Client: A proline near the start of the target's last helix stands out in this site. The target is molybdenum cofactor guanylyltransferase from an Actinomycetota bacterium, and the binder is a 68-residue minibinder.

The target sequence is MFAVRIAARSTKWTERTDLSTGGFVLAGGKSTRFGGDKALAELGTRHMIDAVIASLRPVVDRISIVGGDPAIAFARHLSHIEDHEKHRGPWAALASVSAHVSDDMLVFVPCDVPLLRSETLIKLREAARLHGVSVARSESMIHWSVSAWTRHRLAEAIDAAASQNSLSLYSAIEPLKPDFVVVDEREMLNVNTPAELAIAASNLAELSDD

The starting binder is HPRFRRLKRDFPRALAAVLATMRRRGLSDEEVQATDEEANRLFREYMRRLLRIAFGPEGDAVFDEVMA

Structure prediction before any mutation:
Amino acid sequence: MFAVRIAARSTKWTERTDLSTGGFVLAGGKSTRFGGDKALAELGTRHMIDAVIASLRPVVDRISIVGGDPAIAFARHLSHIEDHEKHRGPWAALASVSAHVSDDMLVFVPCDVPLLRSETLIKLREAARLHGVSVARSESMIHWSVSAWTRHRLAEAIDAAASQNSLSLYSAIEPLKPDFVVVDEREMLNVNTPAELAIAASNLAELSDD
Amino acid sequence: HPRFRRLKRDFPRALAAVLATMRRRGLSDEEVQATDEEANRLFREYMRRLLRIAFGPEGDAVFDEVMA
């Protein structure tokens, strides 16, 4: 069993206007992780999701799990949003959220980046508040699944893409000219194997210095 | 370099927990050993990349110091 320590709460929660913020953990598409062992994949996913939730809590007013097994959300007393068109990729997951929520700000995080920090998510939220949409960029790549939006900007983007049969996040978001938020490469470790899970767990170890 | 030394210190414990979980799930000794070897290789690559980002041209020298 991996130990996860909840990071100390940052005091950087700012005095914002009365805008509400929703946080959305993208949990779909995990069936082949960990060498195809479903039980090991489910166990690893649950551990990682708790780390992502912990990073989101100080940034948002509510957290929903999008796609995946609804039991994950219910066991944690969180809302679940079904991805009604899950065969159409992660853009469809964002569309499902857009159809279900009234929060003014929307923050999206996949469940396989457990080292992502609350401070980065705050920067994403604030960039999106100013510019409509923001996306995380590390030194090595652009992380299209780590994004923040005003609700109206996302609704416009979903409507504009309605004629597309299937879109990658890159294809849907890149033309919108999002504001890019620079993130530390260490925060963006994707976890897909037991070996990568060990690396992630070492970063989350009880003795880590904040 | 305290953050990086803590990461190097904590990695063997984290790996041991993963390998123990794999054994409890009934994975073979061969699969567990392969994960052990892969995790150590990937951890060295991960540390080297992080230190090059943090220290630029001196990252490799810092890597040698931290991983010694």
């Amino acid at each position: 069993m991996f130990a996860v320590r909840i990071a100390a709460r940052s005091t950087k929660w700012t005095e914002r206007t009365d805008l509400s913020t929703g946080g959305f953990v993208l949990a779909g598409g995990k069936s082949t992780r960990f060498g195809g062992d479903k039980a090991l994949a489910e166990l690893g996913t649950r551990h990682m999701i708790d780390a992502v939730i912990a990073s989101l809590r100080p940034v948002v007013d509510r957290i929903s799990i999008v796609g995946g097994d609804p039991a994950i959300a219910f066991a944690r007393h969180l809302s679940h949003i079904e991805d009604h068109e899950k065969h159409r990729g992660p853009w469809a997951a964002l569309a499902s959220v857009s159809a279900h929520v009234s929060d003014d700000m929307l923050v999206f995080v996949p469940c396989d980046v457990p080292l992502l920090r609350s401070e980065t998510l705050i920067k994403l939220r604030e960039a999106a508040r100013l510019h409509g949409v923001s996306v995380a960029r590390s030194e090595s790549m652009i992380h299209w699944s780590v994004s923040a939006w005003t609700r109206h900007r996302l609704a416009e983007a979903i409507d504009a893409a309605a004629s597309q049969n299937s879109l990658s996040l890159y294809s849907a978001i890149e033309p919108l000219k999002p504001d890019f938020v620079v993130v530390d490469e260490r925060e963006m470790l994707n976890v897909n194997t037991p070996a990568e899970l060990a690396i992630a767990a070492s970063n989350l170890a009880e003795l880590s210095d904040d | 370099h305290p953050r990086f030394r803590r990461l190097k210190r904590d990695f063997p414990r984290a790996l041991a927990a993963v390998l123990a979980t794999m054994r409890r799930r009934g994975l073979s000794d061969e699969e567990v050993q392969a994960t052990d070897e892969e995790a150590n290789r990937l951890f060295r690559e991960y540390m080297r990349r992080l230190l090059r980002i943090a220290f630029g041209p001196e990252g490799d020298a810092v890597f040698d110091e931290v991983m010694a």

Consultant: That proline is P194. The binder's first two helices lie against it and the target residues that follow, including A195, A198, I199 and S202. Every structure and outcome here is a prediction, with no measured affinity behind it. Each candidate is compared with the template, meaning the best design so far.

Client: Does L to K at position 7 strengthen the binder's hold?

Consultant: No, predicted binding gets weaker. L7, in the binder's first helix, rests against the target's S202 and N203, while the lysine candidate has no dependable placement. A flexible, charged side chain probably fills that spot less well.

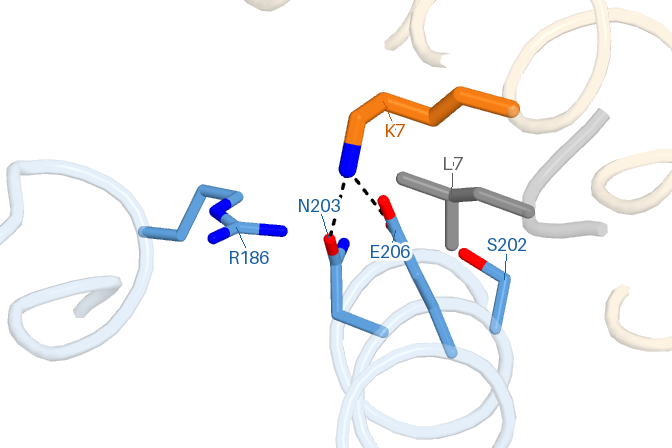
L to K at position 7 near the target's S202 and N203, with the old side chain gray, the new one orange and target residues blue. Dashes in these pictures mark polar contacts in a single prediction; the discussion ignores those that don't recur across predictions.

Client: What happens with D to N at position 10 and F to L at position 63?

Consultant: Predicted binding improves greatly, and this becomes the template. In the first helix, D10 only grazes the target's S202 and A205, whereas N10 settles against S202. Position 63, in the third helix, has no lasting contact either way. The binder's R49 also gains a salt bridge to the target's E185, while its L50 meets E185 and its I53 meets E139. Shedding a negative charge may suit this acidic region, but the credit belongs to the pair.

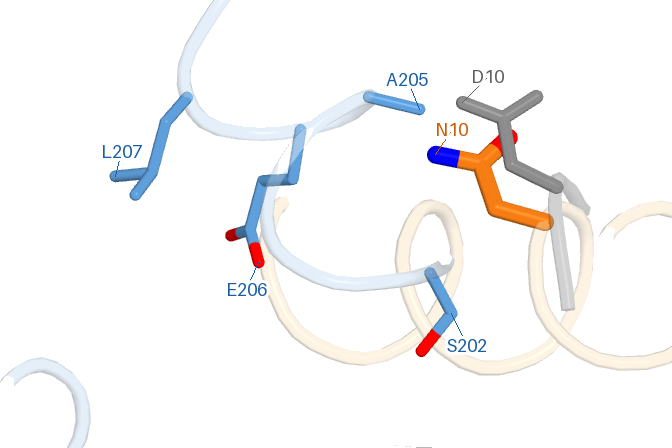
D to N at position 10, with the target's S202, A205, E206 and L207.

Client: Could F to M at position 11, L to K at position 27 and A to I at position 39 boost affinity?

Consultant: No, they likely reduce it sharply. The binder's F11 covers the target's A198, I199 and S202, its loop residue L27 brushes D37 and L40, and its second-helix A39 sits on A195. The candidate has no reliable pose. Losing the ring or crowding A195 could each be responsible.

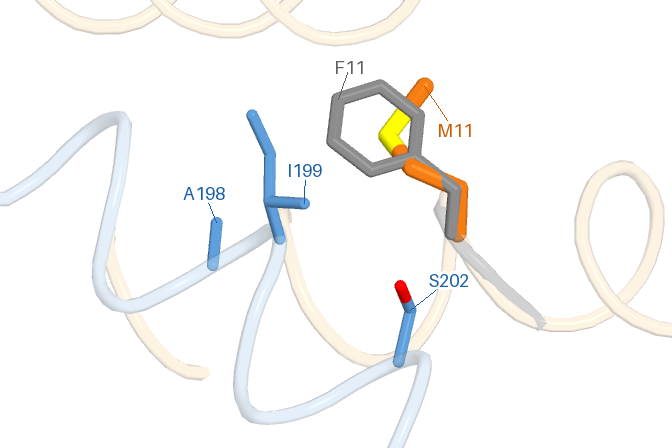
F to M at position 11, overlaid on the template's pose beside the target's A198, I199 and S202.

Client: How would you classify Y to L at position 46?

Consultant: Strongly detrimental, by prediction. Y46 extends from the binder's second helix to the target's L189 and I199, and with leucine the binding arrangement becomes uncertain. Leucine is hydrophobic too, so the ring's reach or its hydroxyl probably matters.

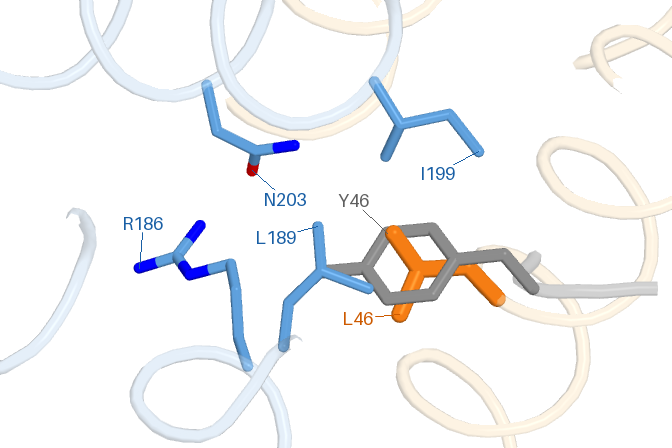
Y to L at position 46, with the target's R186, L189, I199 and N203.

Client: Do L to M at position 7, F to L at position 11 and V to A at position 18 tighten binding?

Consultant: No, modelled binding gets much weaker. These first-helix residues line the target helix, with L7 on N203, F11 around A198 and V18 on P194, L197 and A198. No convincing pose remains. Two of the replacements shrink side chains and may leave gaps, though their effects cannot be separated.

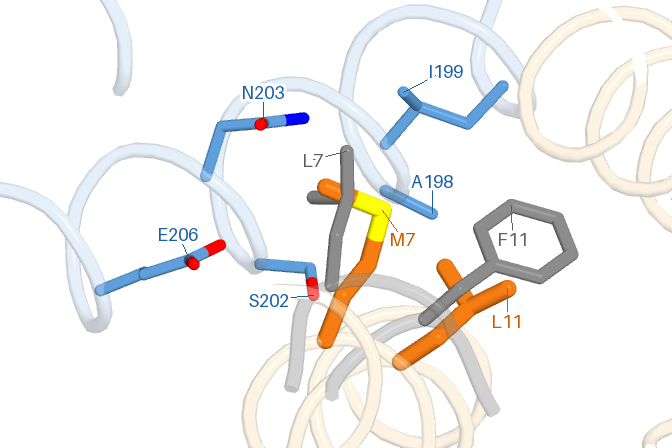
F to L at position 11 and L to M at position 7, with the target's A198, I199, S202 and N203.

Client: What happens with L to I at position 27?

Consultant: Binding probably deteriorates in the model. The leucine skims the target's D37 and L40, and isoleucine skims only D37. Such faint contacts explain little, though branching close to the backbone may suit the binder's loop poorly.

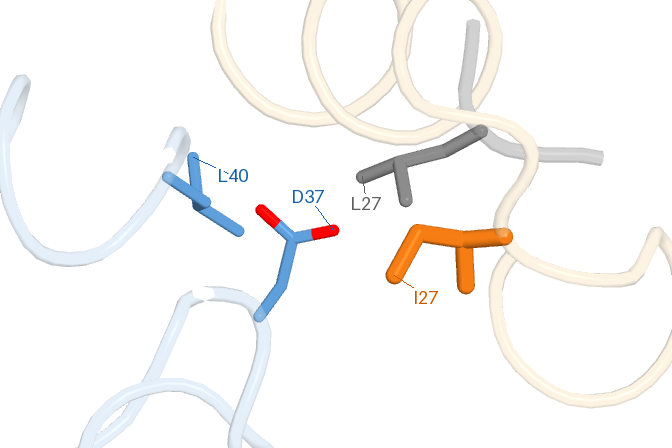
L to I at position 27, with the target's D37 and L40.

Client: Could A to E at position 39 boost affinity?

Consultant: No, a large drop is predicted. The binder's A39 lies against the target's A195, and glutamate leaves the complex without a trustworthy pose. The likely reason is that two facing methyl groups leave little room for anything larger, let alone a charge.

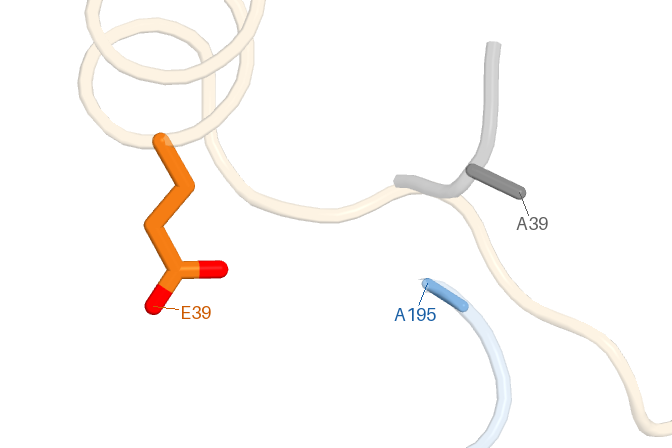
A to E at position 39, overlaid on the template's pose beside the target's A195.

Client: Is L to Y at position 42 enhancing, neutral or detrimental?

Consultant: Enhancing, as computed, so the template takes it. In the binder's second helix, L42 hardly reaches the target's A195, E196 and I199, while tyrosine lies against E196 and I199. The longer ring plausibly closes a gap at this partly polar edge.

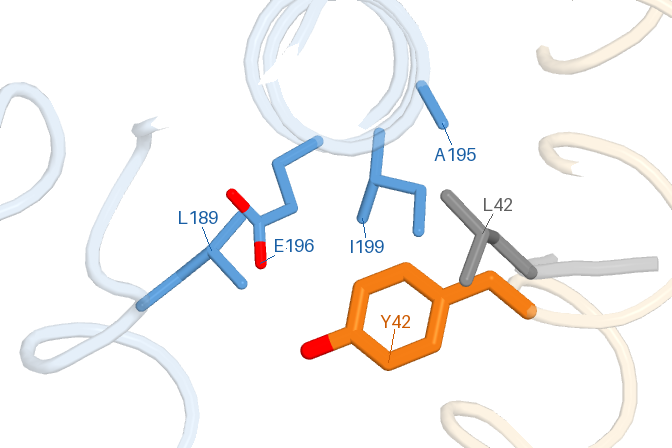
L to Y at position 42, with the target's L189, A195, E196 and I199.

Client: Do R to E at position 3, M to I at position 22 and A to R at position 39 strengthen the hold?

Consultant: No, predicted binding is far weaker. The binder's R3 sits near the like-charged R186 of the target, so reversing it looks attractive. But the candidate also alters M22, which rests on the target's P194, and puts a long side chain opposite A195. Its placement is unreliable, and any benefit from the reversal is hidden.

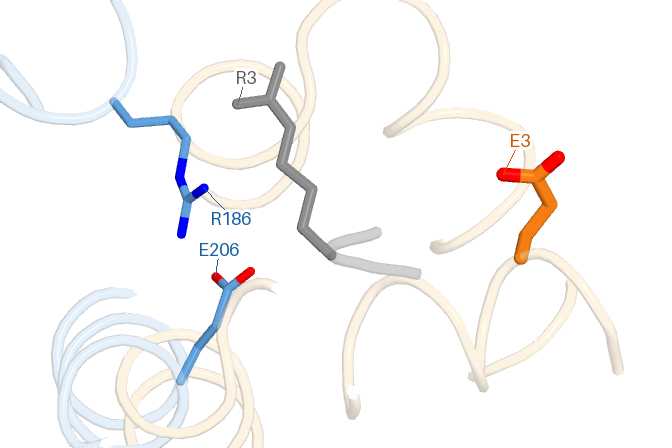
R to E at position 3, overlaid on the template's pose with the target's R186 and E206.

Client: What happens with F to Y at position 11, V to T at position 18 and I to F at position 53?

Consultant: Predicted binding declines. Y11 keeps the target's A198 and I199 and makes a backbone hydrogen bond to S202. However, the more polar T18 retains P194 while losing L197 and A198, and F53, in the second helix, retains E139 while losing E185. The binder's R49 salt bridge also goes. These losses seem to outweigh small gains elsewhere.

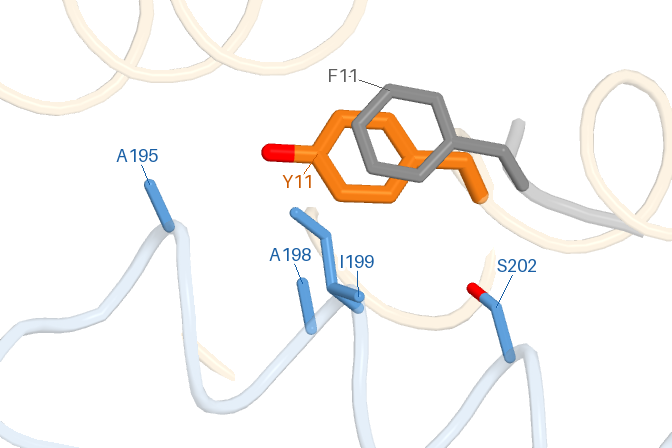
F to Y at position 11, with the target's A195, A198, I199 and S202.

Client: Could D to N at position 36 boost affinity?

Consultant: No, predicted binding stays about level, and the template keeps D36. Neither side chain has a lasting target contact from this second-helix position, which may be why removing the charge matters so little.

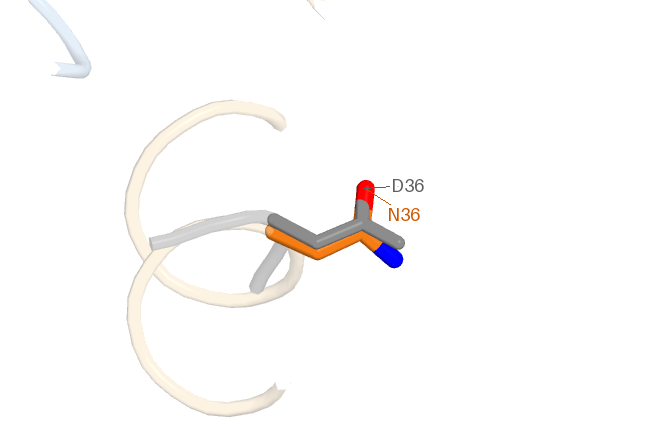
D to N at position 36, with no target residue close enough to draw.

Client: How would you classify F to W at position 11 with Y to F at position 42?

Consultant: Heavily detrimental in the prediction. W11 still touches the target's A198 and I199 but loses S202. F42 keeps E196 and I199 and adds A195, and the binder's T21 reaches the target's L43. Those contacts hardly explain so large a drop, although tryptophan's bulk or the missing hydroxyl could contribute.

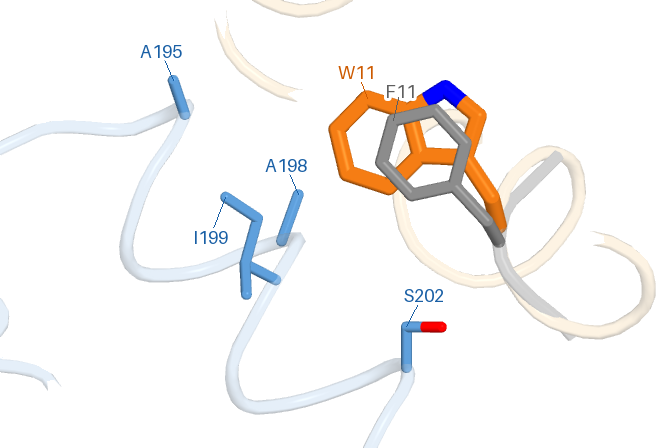
F to W at position 11, with the target's A195, A198, I199 and S202.

Client: Does R to N at position 49 strengthen binding?

Consultant: No, it is expected to get much weaker. R49, in the binder's second helix, forms a salt bridge with the target's E185, and the short, neutral asparagine makes no lasting contact. The binder's R6 and M22 also slip off E206 and P194, despite new contacts from its T21 and R25. The charge pair appears to anchor the arrangement.

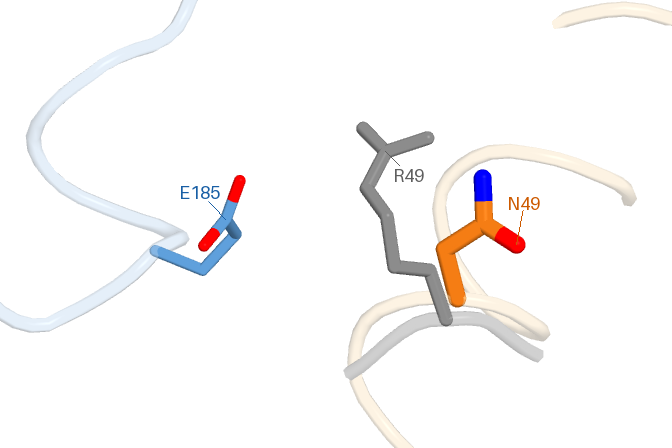
R to N at position 49, with the target's E185.

Client: What happens with M to L at position 22 and Y to A at position 46?

Consultant: Predicted binding deteriorates badly, with no settled pose. In the template, M22 covers the target's P194, and Y46 contacts L189 and I199 while hydrogen bonding to N203. Alanine can supply little of that. Given the earlier result at 46, this loss could suffice, leaving the effect of L22 unknown.

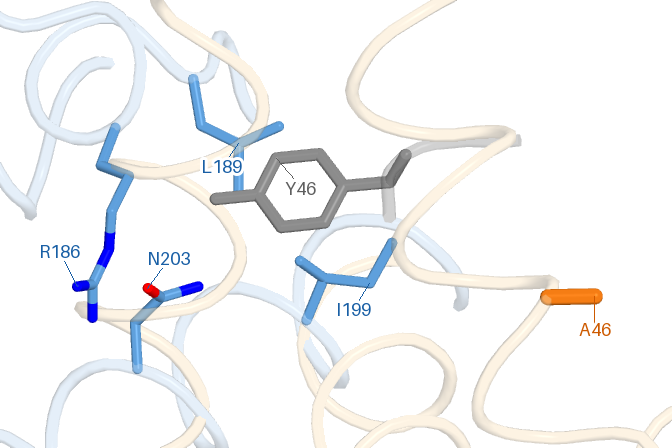
Y to A at position 46, overlaid on the template's pose with the target's R186, L189, I199 and N203.

Client: Could L to A at position 27 boost affinity?

Consultant: Yes, a boost is predicted, and this becomes the template. Neither residue holds a steady target contact here, although the binder's distant R6 gains a salt bridge to the target's D210. The effect looks indirect. Perhaps the loop accommodates alanine more easily than leucine or isoleucine.

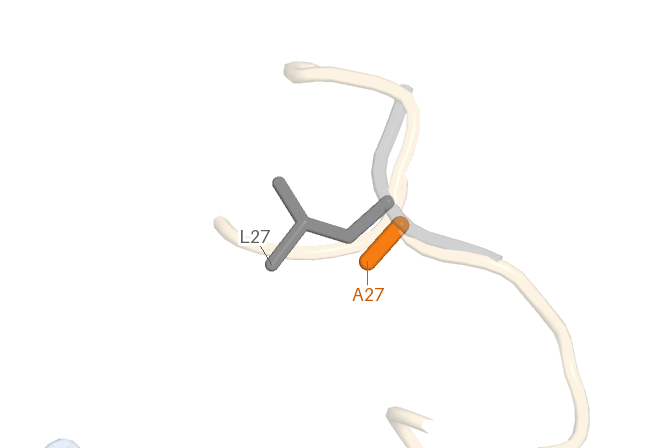
L to A at position 27, with no target residue close enough to draw.

Client: How would you classify L to F at position 7, F to V at position 11 and A to M at position 39?

Consultant: Severely detrimental, as modelled. The binder's L7 and F11 both lie against the target's S202 and make backbone hydrogen bonds to it, while its A39 meets A195. The candidate cannot be placed with confidence. Resizing all three side chains probably spoils the fit, with no single culprit identifiable.

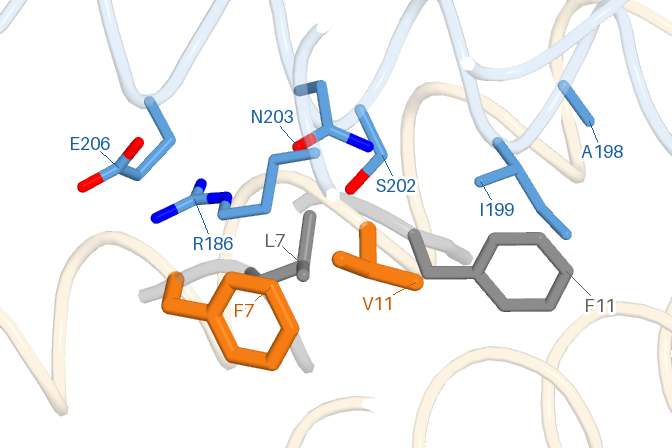
L to F at position 7 and F to V at position 11, overlaid on the template's pose near the target's A198, I199, S202 and N203.

Client: Do P to R at position 2, N to Q at position 40 and Y to L at position 42 strengthen the hold?

Consultant: Yes, predicted binding strengthens, and all three enter the template. Positions 2 and 40, in the first and second helices, stay clear of the target, and L42 gives up the tyrosine's close fit on E196 and I199. The binder's N10 gains a hydrogen bond to the target's S202 backbone, and its R49 lies closer against E185. Meanwhile its R6 loses a salt bridge to E206, and L7 and F11 lose their backbone bonds to S202. The contacts don't clearly explain the gain, and since tyrosine helped on its own, leucine need not be the cause.

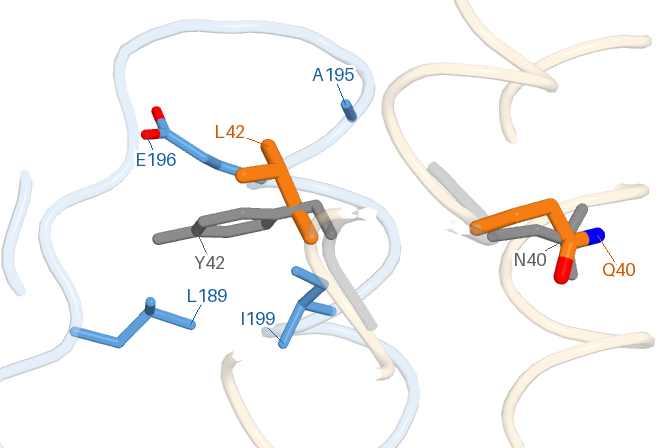
Y to L at position 42 and N to Q at position 40, with the target's L189, A195, E196 and I199.

Client: Which design is best overall?

Consultant: That latest template, which has a confidently modelled interface and is predicted to bind far better than the start. It carries R2, N10, A27, Q40 and L63, with position 42 back at leucine.

Its sequence is HRRFRRLKRNFPRALAAVLATMRRRGASDEEVQATDEEAQRLFREYMRRLLRIAFGPEGDAVLDEVMA

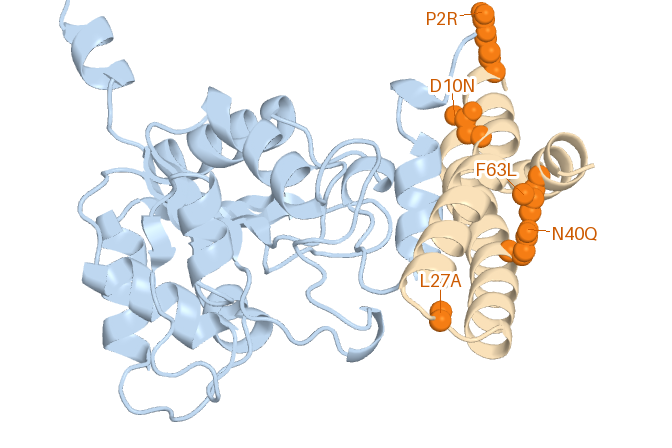
The final complex, with the target pale blue, the binder pale orange and side chains that differ from the start as orange spheres.

Client: What does this target want from a binder?

Consultant: The predictions favor a close, mostly hydrophobic fit along the target helix from P194 to N203, with polar anchors around it. On the binder, single replacements support leucine at 7, a small alanine at 39 opposite the target's A195, tyrosine at 46 spanning L189, I199 and N203, and arginine at 49 pairing with E185.

The binder's F11, V18, M22 and I53 look worth keeping, and neutral N10 appears to suit the target's S202, though all these were changed only in combination. Binder position 42 accepts tyrosine or leucine depending on context, and loop position 27 does best with alanine.

The predictions argue against a charge at binder position 7, bulk or charge at 39, a smaller side chain at 46, and breaking the salt bridge to the target's E185.